# Antibody variants against the exodeoxyribonuclease 7 small subunit

The target was the exodeoxyribonuclease 7 small subunit from Lactobacillaceae: MAEQPTFEQNLSQLETIVNQLEQGDVPLEQALDQFQKGVALSKQLQATLEGAEKTLTKMMNENGDEVPFEQADANE

The starting antibody Fv, numbered sequentially along each chain, was: VH: EVQLLESGGGLVQPGGSLRLSCAASGFTFSDFTMNWVRQAPGKGLEWVSSISDITGSIYYADSVKGRFTISRDNSKNTLYLQMNSLRAEDTAVYYCAGINKVDIEDVWGQGTTVTVSS VL: DIQMTQSPSSLSASVGDRVTITCRSSQRIDAFVNWYQQKPGKAPKLLIFVGSALHSGVPSRFRGSGSETDFTLTISGLQPEDSATYYCQQDYFYPYTFGGGTKVEIK

The predicted pose of the binder on its target:
Amino acid sequence: MAEQPTFEQNLSQLETIVNQLEQGDVPLEQALDQFQKGVALSKQLQATLEGAEKTLTKMMNENGDEVPFEQADANE
Amino acid sequence: EVQLLESGGGLVQPGGSLRLSCAASGFTFSDFTMNWVRQAPGKGLEWVSSISDITGSIYYADSVKGRFTISRDNSKNTLYLQMNSLRAEDTAVYYCAGINKVDIEDVWGQGTTVTVSS
Amino acid sequence: DIQMTQSPSSLSASVGDRVTITCRSSQRIDAFVNWYQQKPGKAPKLLIFVGSALHSGVPSRFRGSGSETDFTLTISGLQPEDSATYYCQQDYFYPYTFGGGTKVEIK
């Protein structure tokens, strides 16, 4: 198992931030700070998913197949 | 090129005053929460003060409250720290640091040395 | 104020080793911990934000974990350029506070 659980950990932390903001019991300055951190985590998570999609799309295009969804080209 | 450059450090007697400046270039200064962080010789990092980019709210470490004043001038891309009633324990390298928490940009200067000694 | 207790204060390890640095907060701070690297004579550099998120350009051998009060920075496959002092820092509540630092030396 070579992958780190960073994605799941970052997603959990983003969920925690969103829940705290929805409850509305955080002072304004702290809420703004947490919102900014939430945006940063969301951008990082999105970039990770986009990178995975691009990698799988390249594998499908090298085989000449249309790409209905992402697949790995592991055996060639 | 992104830079922060501190100036204004020096030798000062206890009870004296100094004003530190931090000149910013290569980024949109007004989008950054600006900070002062100090490091006494052979010691760790200590946060000193922050000034928020959005609200302008100002915060200080308890050790400097009432003696230090942080300010910024966005038209000059400059952060300031006015240090009054200086004490020997204020002796440190003072770093200017800018944080954009949305983009996670972390910019630090090289530091300026303040020595408070008789 | 939130105190950040960092351990060990120093460690010595070989290239390729896995090293672990811990940081404990005096109260619950969710995951709002940053990790910084500082080399002698230079300003600190951000490695990890919000407990586990890698800052841009930081090698994947660095990993942050933990939440609430117990936080860990792990370096897997230590490299010569990782010789530095590492600081945790909470940015949950003002005043922000740093841990005491961990000096990592290469044997």
């Amino acid at each position: 198992m070579a992958e780190q659980p960073t994605f799941e950990q970052n997603l959990s932390q983003l969920e925690t931030i969103v829940n705290q903001l929805e409850q509305g019991d955080v002072p304004l300055e702290q809420a703004l700070d947490q919102f900014q951190k939430g945006v940063a985590l969301s951008k990082q998570l999105q970039a990770t998913l986009e990178g995975a999609e691009k990698t799988l799309t390249k594998m499908m295009n090298e085989n000449g197949d249309e790409v209905p969804f992402e697949q790995a080209d592991a055996n060639e | 090129e992104v830079q922060l450059l501190e100036s204004g450090g020096g030798l000062v007697q206890p009870g004296g005053s100094l004003r530190l400046s931090c000149a910013a270039s290569g980024f949109t200064f007004s989008d950054f929460t600006m900070n002062w962080v100090r490091q006494a010789p052979g010691k760790g990092l200590e946060w000193v003060s922050s000034i928020s980019d959005i609200t302008g709210s100002i915060y200080y470490a308890d050790s400097v409250k009432g003696r230090f004043t942080i300010s910024r001038d966005n038209s000059k891309n400059t952060l300031y720290l006015q240090m009054n009633s200086l004490r020997a324990e204020d002796t440190a390298v003072y770093y200017c640091a800018g944080i954009n928490k949305v983009d996670i940009e972390d910019v630090w200067g090289q530091g300026t040395t303040v020595t408070v000694s008789s | 104020d939130i105190q950040m207790t960092q351990s060990p204060s120093s460690l010595s390890a070989s290239v390729g080793d896995r090293v672990t640095i811990t940081c404990r907060s005096s109260q619950r701070i969710d995951a709002f911990v940053n990790w910084y690297q500082q080399k002698p004579g230079k300003a600190p550099k951000l490695l990890i934000f919000v407990g586990s998120a890698l800052h841009s350009g930081v090698p994947s051998r660095f990993r942050g974990s933990g939440s609430e009060t117990d936080f860990t920075l792990t370096i897997s496959g230590l490299q010569p350029e990782d010789s530095a002092t590492y600081y945790c820092q909470q940015d949950y509540f003002y005043p922000y506070t740093f841990g005491g630092g961990t000096k990592v030396e290469i044997k």

All structures and binding outcomes below are predictions based on modeled interfaces, not measurements.

## 1. VL Ala31→Phe

Once VL Ala31→Phe was introduced into CDR-L1, predicted affinity was essentially unchanged. VL Ala31 had rested against target Gln13. A phenyl ring offers much more nonpolar surface, but the variant could not be placed reliably on the target, so its contacts were unknown. The starting design remained the parent.

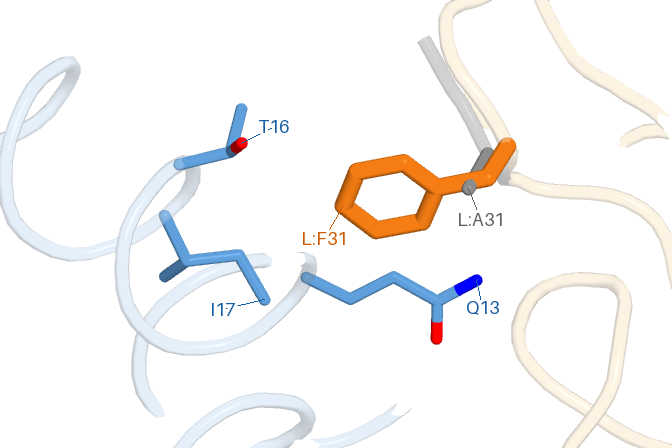
VL Ala31→Phe with target Gln13, Thr16 and Ile17, showing the old side chain in gray, the new one in orange and target residues in blue. Only one of the repeated predictions is pictured each time, with dashes for its possible hydrogen bonds; the text counts only contacts that most of the models share.

## 2. VL Ala53→Leu

Carrying VL Ala53→Leu in CDR-L2, the binder was predicted to attach about as firmly as the parent. The alanine had only grazed target Asn10, Leu41 and Gln44, whereas the longer leucine packed against target Ala40 and Gln44. VL Phe49 also gained contact with target Lys37. However, VL Ser52 left target Gln9, and the VL Leu54 backbone lost its hydrogen bond to target Gln44. These gains and losses may have canceled out, and the mutation was not retained.

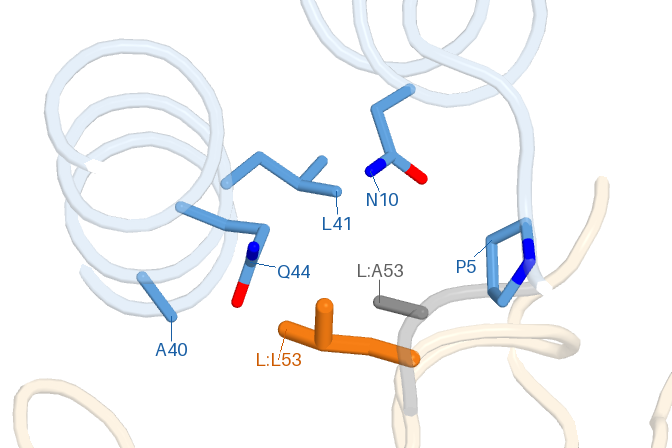
VL Ala53→Leu with target Pro5, Asn10, Ala40, Leu41 and Gln44.

## 3. VL Ala53→Lys

The binder with VL Ala53→Lys underperformed the parent in predicted binding. No dependable complex emerged, leaving the cause uncertain. Lysine may have been a poor fit because it introduced a charge near target Leu41, with no acidic partner among the residues that the alanine had approached. The parent was kept.

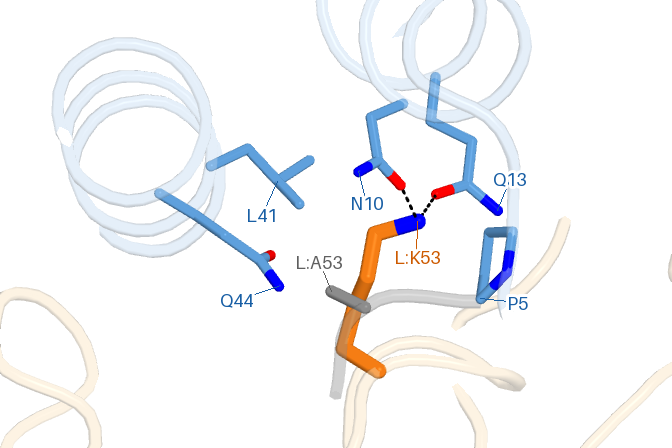
VL Ala53→Lys with target Pro5, Asn10, Gln13, Leu41 and Gln44.

## 4. VH Ser52→Gln and VL Ala53→Leu

As a result of VH Ser52→Gln and VL Ala53→Leu together, predicted affinity fell. VH Ser52, in CDR-H2, had lain at the edge of contact with target Glu29, but the variant's binding geometry was too uncertain to interpret. Because the leucine alone had been neutral, the longer glutamine was the likelier liability, although it was never tested separately. The pair was discarded.

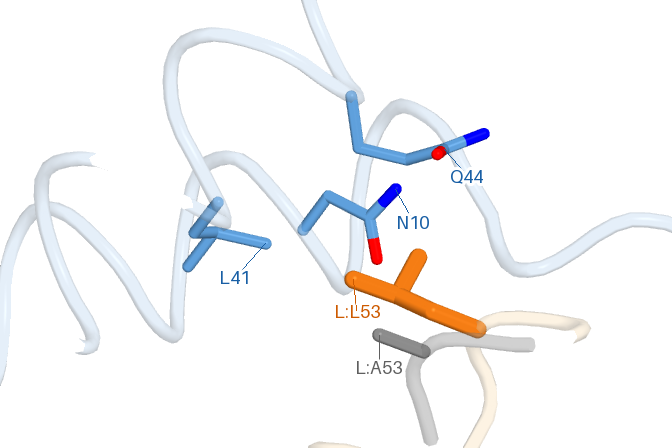
The VL Ala53→Leu mutation of this pair, with target Asn10, Leu41 and Gln44.

## 5. VL Ala31→Phe and VL Ala53→Leu

The model estimated that combining VL Ala31→Phe with VL Ala53→Leu greatly boosted binding. VL Phe31 extended the alanine's contact with target Gln13 to include Thr16 and Ile17. VL Leu53 settled against target Ala40, Leu41 and Gln44, and VL Phe49 again met target Lys37, while the VL Leu54 backbone gave up its hydrogen bond to target Gln44.

Neither mutation had helped alone, so the benefit belonged to the combination. Covering nonpolar surface on separate helical stretches of the target may have secured a fit that neither side chain could hold by itself. This variant became the parent.

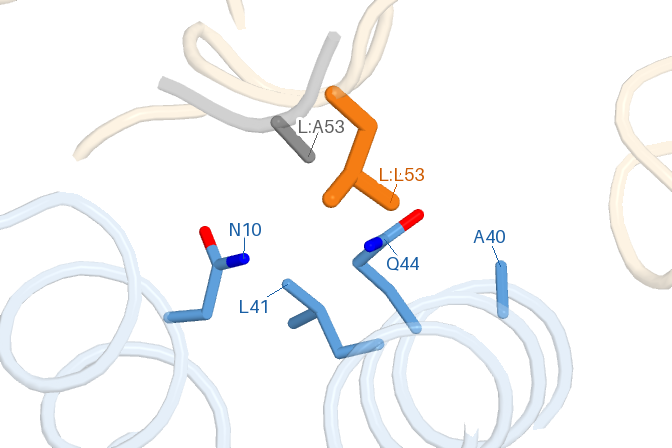
The VL Ala53→Leu mutation of this pair, with target Asn10, Ala40, Leu41 and Gln44.

## 6. VH Ile54→Leu

With VH Ile54→Leu in CDR-H2, computed affinity stayed about the same. Both isomers packed against target Gln36, suggesting that this contact was insensitive to where the side chain branched. The isoleucine was kept.

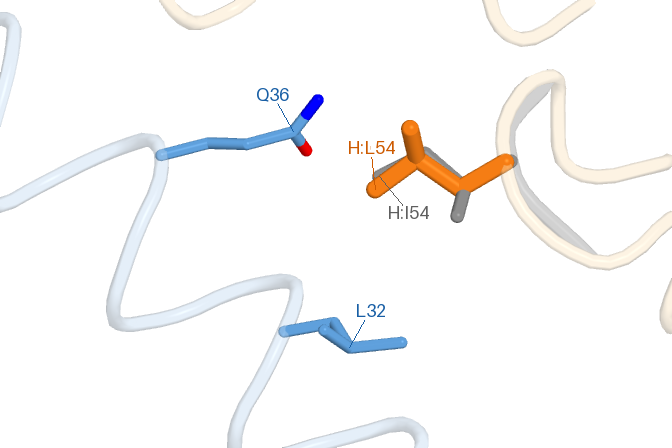
VH Ile54→Leu with target Leu32 and Gln36.

## 7. VH Val102→Pro

Carrying VH Val102→Pro in CDR-H3, the binder was expected to attach more firmly. Proline preserved the valine's packing against target Gln36 and Val39. Elsewhere, VL Phe49 gained contact with target Ala40, and VH Lys101 was no longer close to the like charge of target Lys37. Because proline restricts the backbone, it may have held the loop in a shape that eased this repulsion. The mutation was carried forward.

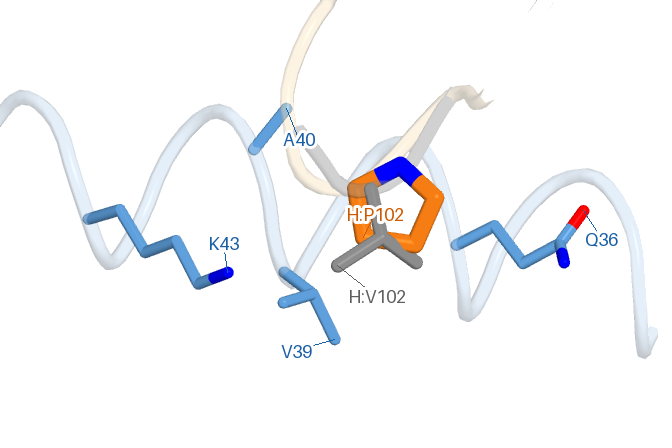
VH Val102→Pro with target Gln36, Val39, Ala40 and Lys43.

## 8. VL Gly51→Asn

The binder with VL Gly51→Asn was predicted to outbind the parent. This CDR-L2 glycine had made only marginal contact with target Gln9 and Gln13, whereas asparagine formed a hydrogen bond to Gln13. Amide side chains can both donate and accept hydrogen bonds, making them natural partners. The new bond apparently outweighed the loss of packing between VL Val50 and target Leu41, and the variant became the parent.

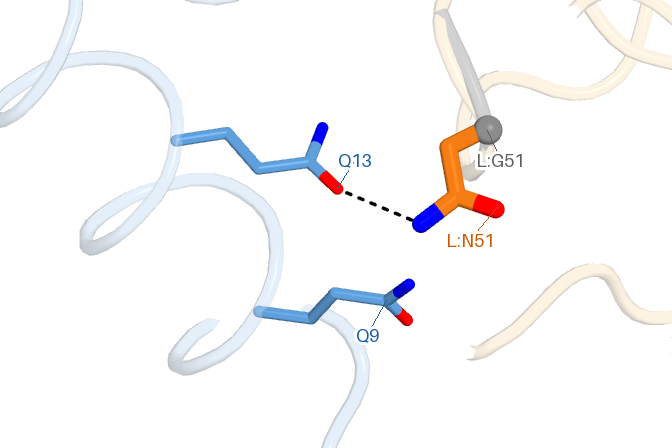
VL Gly51→Asn with target Gln9 and Gln13.

## 9. VL Leu53→Phe

As a result of VL Leu53→Phe, much of the predicted affinity was lost. The ring retained contact with target Gln44 but not with Ala40 or Leu41. The backbone of VL framework residue Gly64 lost a hydrogen bond to target Gln9, and VH Lys101 moved up against the similarly charged target Lys37. A broad, rigid ring probably could not sit where leucine had, so hydrophobicity alone appeared insufficient. The leucine was retained.

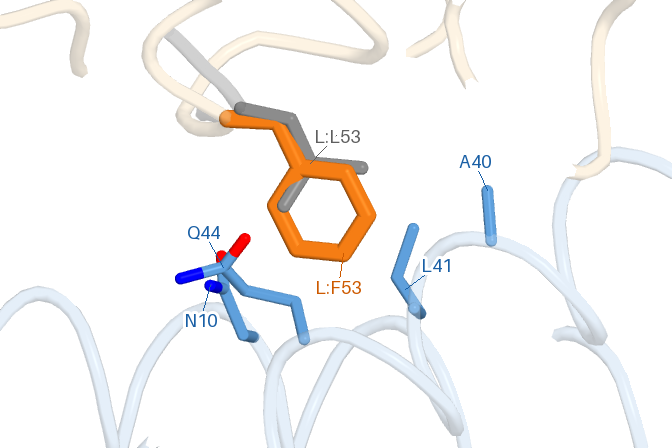
VL Leu53→Phe with target Asn10, Ala40, Leu41 and Gln44.

## 10. VH Ile104→Thr

The model estimated that VH Ile104→Thr in CDR-H3 sharply diminished binding. Isoleucine had packed against target Ala40, whereas threonine made no consistent contact with the target. Although also β-branched, threonine is shorter and polar, and it probably failed to cover the small nonpolar surface of that alanine. The parent was unchanged.

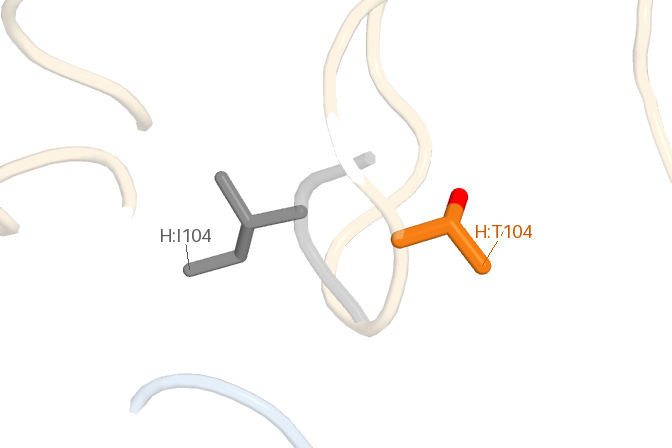
VH Ile104→Thr, with the old binder superimposed on the new pose and no target residue near enough to be drawn.

## 11. VL Val50→Leu and VL Asp91→Glu

Once VL Val50→Leu in CDR-L2 and VL Asp91→Glu in CDR-L3 were both present, predicted affinity was far lower. Locally, little was lost. VL Leu50 kept the backbone hydrogen bond to target Gln13 and the packing against Lys37, and it also reached Leu41. VL Glu91 preserved the salt bridge and backbone hydrogen bond to target Lys37.

Farther away, the framework lost the salt bridge from VL Arg18 to target Glu3 and the hydrogen bond from VL Gly64 to target Gln9. VH Ile54 newly touched target Leu32, and VH Lys101 packed against target Lys37. The longer side chains may have shifted the target, but their effects could not be separated. Neither was retained.

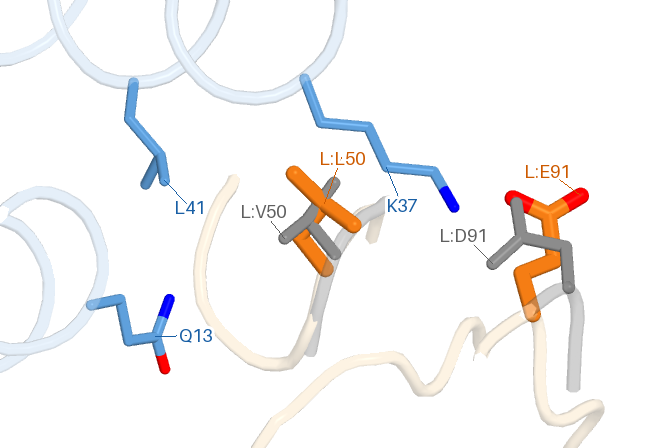
VL Val50→Leu and VL Asp91→Glu with target Gln13, Lys37 and Leu41.

## 12. VL Leu53→Gln

Carrying VL Leu53→Gln, the binder was predicted to attach much less firmly. Glutamine still packed against target Leu41 and Gln44 and added a hydrogen bond to Asn10, but it no longer reached Ala40. VL Val50 and VL Asn51 both lost their hydrogen bonds to target Gln13, while VH Lys101 left target Gln36 and pressed against Lys37. The new polar contact seemed a poor exchange for leucine's nonpolar fit and the surrounding bonds. The parent was kept.

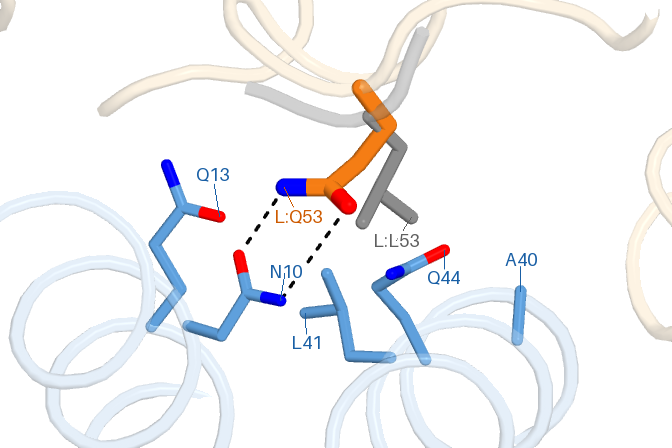
VL Leu53→Gln with target Asn10, Gln13, Ala40, Leu41 and Gln44.

## 13. VL Leu53→Pro

The binder with VL Leu53→Pro fell short of the parent in modeled binding. Proline touched target Leu41 but not Ala40 or Gln44, and neighboring VL Ser52 lost its hydrogen bond to target Gln13. The compact ring probably lacked leucine's reach. The penalty was smaller than with phenylalanine or glutamine, perhaps because less of the wider interface was disturbed. The leucine again remained.

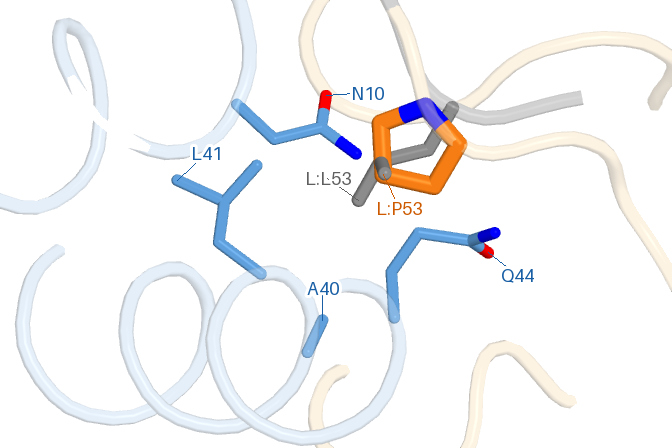
VL Leu53→Pro with target Asn10, Ala40, Leu41 and Gln44.

## 14. VL Asp30→Tyr and VL Phe31→Ile

With VL Asp30→Tyr and VL Phe31→Ile together in CDR-L1, predicted affinity was neither clearly gained nor lost. VL Ile31 still packed against target Gln13 and Ile17 but gave up Thr16. VL Tyr30 packed against target Thr16 and Gln20 and, like the aspartate, hydrogen-bonded to Gln20. VH Ser57 also gained packing against target Glu29, and the VL Tyr92 backbone formed a hydrogen bond to target Gln30. The tyrosine may have compensated for the smaller isoleucine, leaving a similar surface covered. The pair was not carried forward.

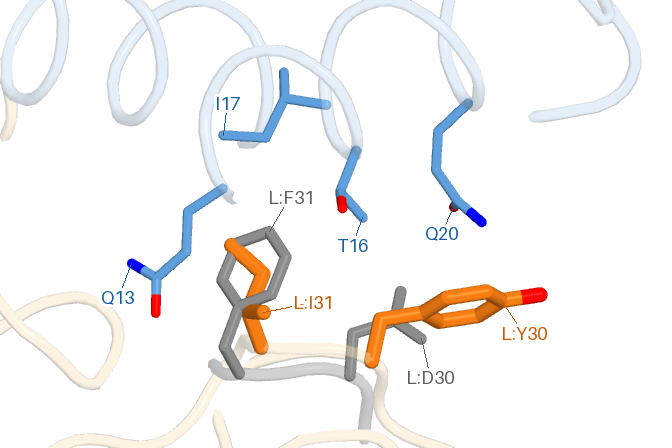
VL Asp30→Tyr and VL Phe31→Ile with target Gln13, Thr16, Ile17 and Gln20.

## 15. VH Asp103→Glu

The model estimated that VH Asp103→Glu in CDR-H3 made little difference to binding. Either acid formed a salt bridge with target Lys43, whose flexible side chain presumably accommodated the extra length. The aspartate was kept.

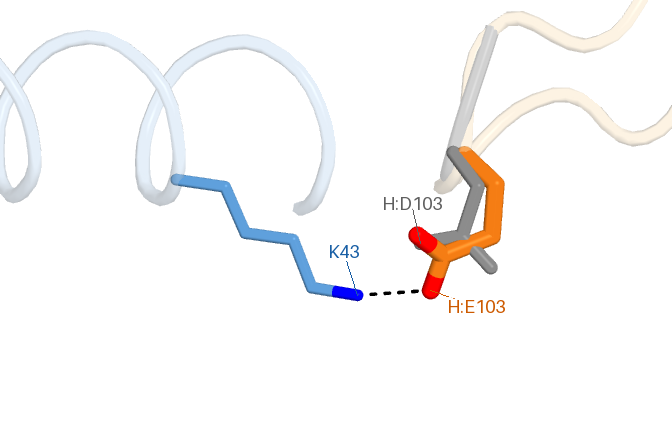
VH Asp103→Glu with target Lys43.

## 16. VL Tyr92→Ser

Once VL Tyr92→Ser was placed in CDR-L3, predicted affinity was largely unchanged. Tyrosine had only brushed target Gln30 and Gln34, and serine remained in slight contact with Gln30. The ring therefore appeared to contribute little to the interface. The parent was retained.

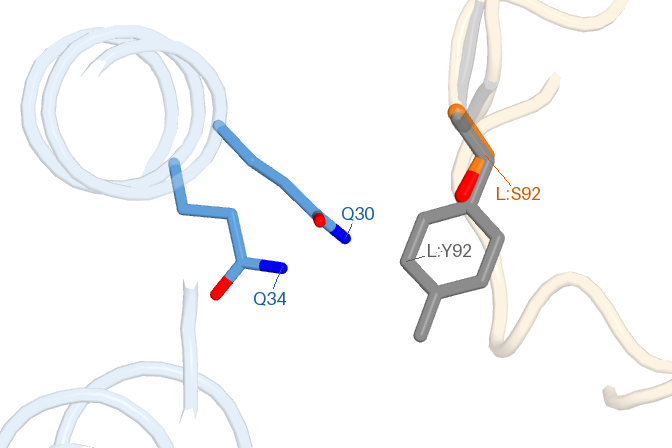
VL Tyr92→Ser with target Gln30 and Gln34.

## Final design and the target's preferences

The best design was variant 8, which carried VH Val102→Pro together with VL Ala31→Phe, Gly51→Asn and Ala53→Leu. It was predicted to bind far better than the starting design, with moderate confidence in the modeled interface.

Its sequence was: VH: EVQLLESGGGLVQPGGSLRLSCAASGFTFSDFTMNWVRQAPGKGLEWVSSISDITGSIYYADSVKGRFTISRDNSKNTLYLQMNSLRAEDTAVYYCAGINKPDIEDVWGQGTTVTVSS VL: DIQMTQSPSSLSASVGDRVTITCRSSQRIDFFVNWYQQKPGKAPKLLIFVNSLLHSGVPSRFRGSGSETDFTLTISGLQPEDSATYYCQQDYFYPYTFGGGTKVEIK

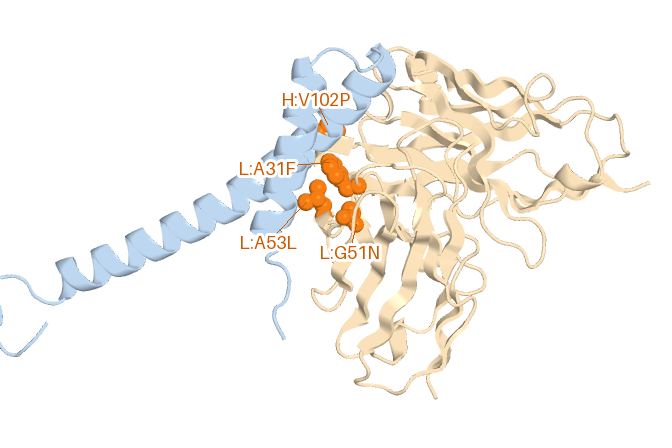
The final complex, with the target in pale blue, the binder in pale orange and the side chains that differ from the start as orange spheres.

The predictions favored nonpolar coverage of two helical patches on the target. VL Phe31 and Phe32 covered the patch around target Ile17, while VL Leu53, VL Phe49 and VH Ile104 converged on the one around target Ala40. VL Phe31 and Leu53 helped only in combination. Leucine was the preferred residue at VL 53, proline at VH 102 beside target Gln36 and Val39, and asparagine at VL 51 as a partner for target Gln13.

Complementary polar groups surrounded this packing. VL Asp91 and VH Asp103 paired with target Lys37 and Lys43, respectively, and VH Lys101 with target Asp33. Small CDR-H2 hydroxyl side chains bonded to target Glu29, and VL Arg18 and Arg63 met target Glu3, although most of these pairings were never tested individually. VH 54, VH 103 and VL 92 tolerated the substitutions tried.

The predictions argued against an aromatic, polar, positively charged or proline residue at VL 53, a shorter polar residue at VH 104, and lengthening VL 50 and VL 91 together. They also tended to disfavor arrangements that brought VH Lys101 against target Lys37 or broke the light chain's hydrogen bonds to target Gln9 and Gln13.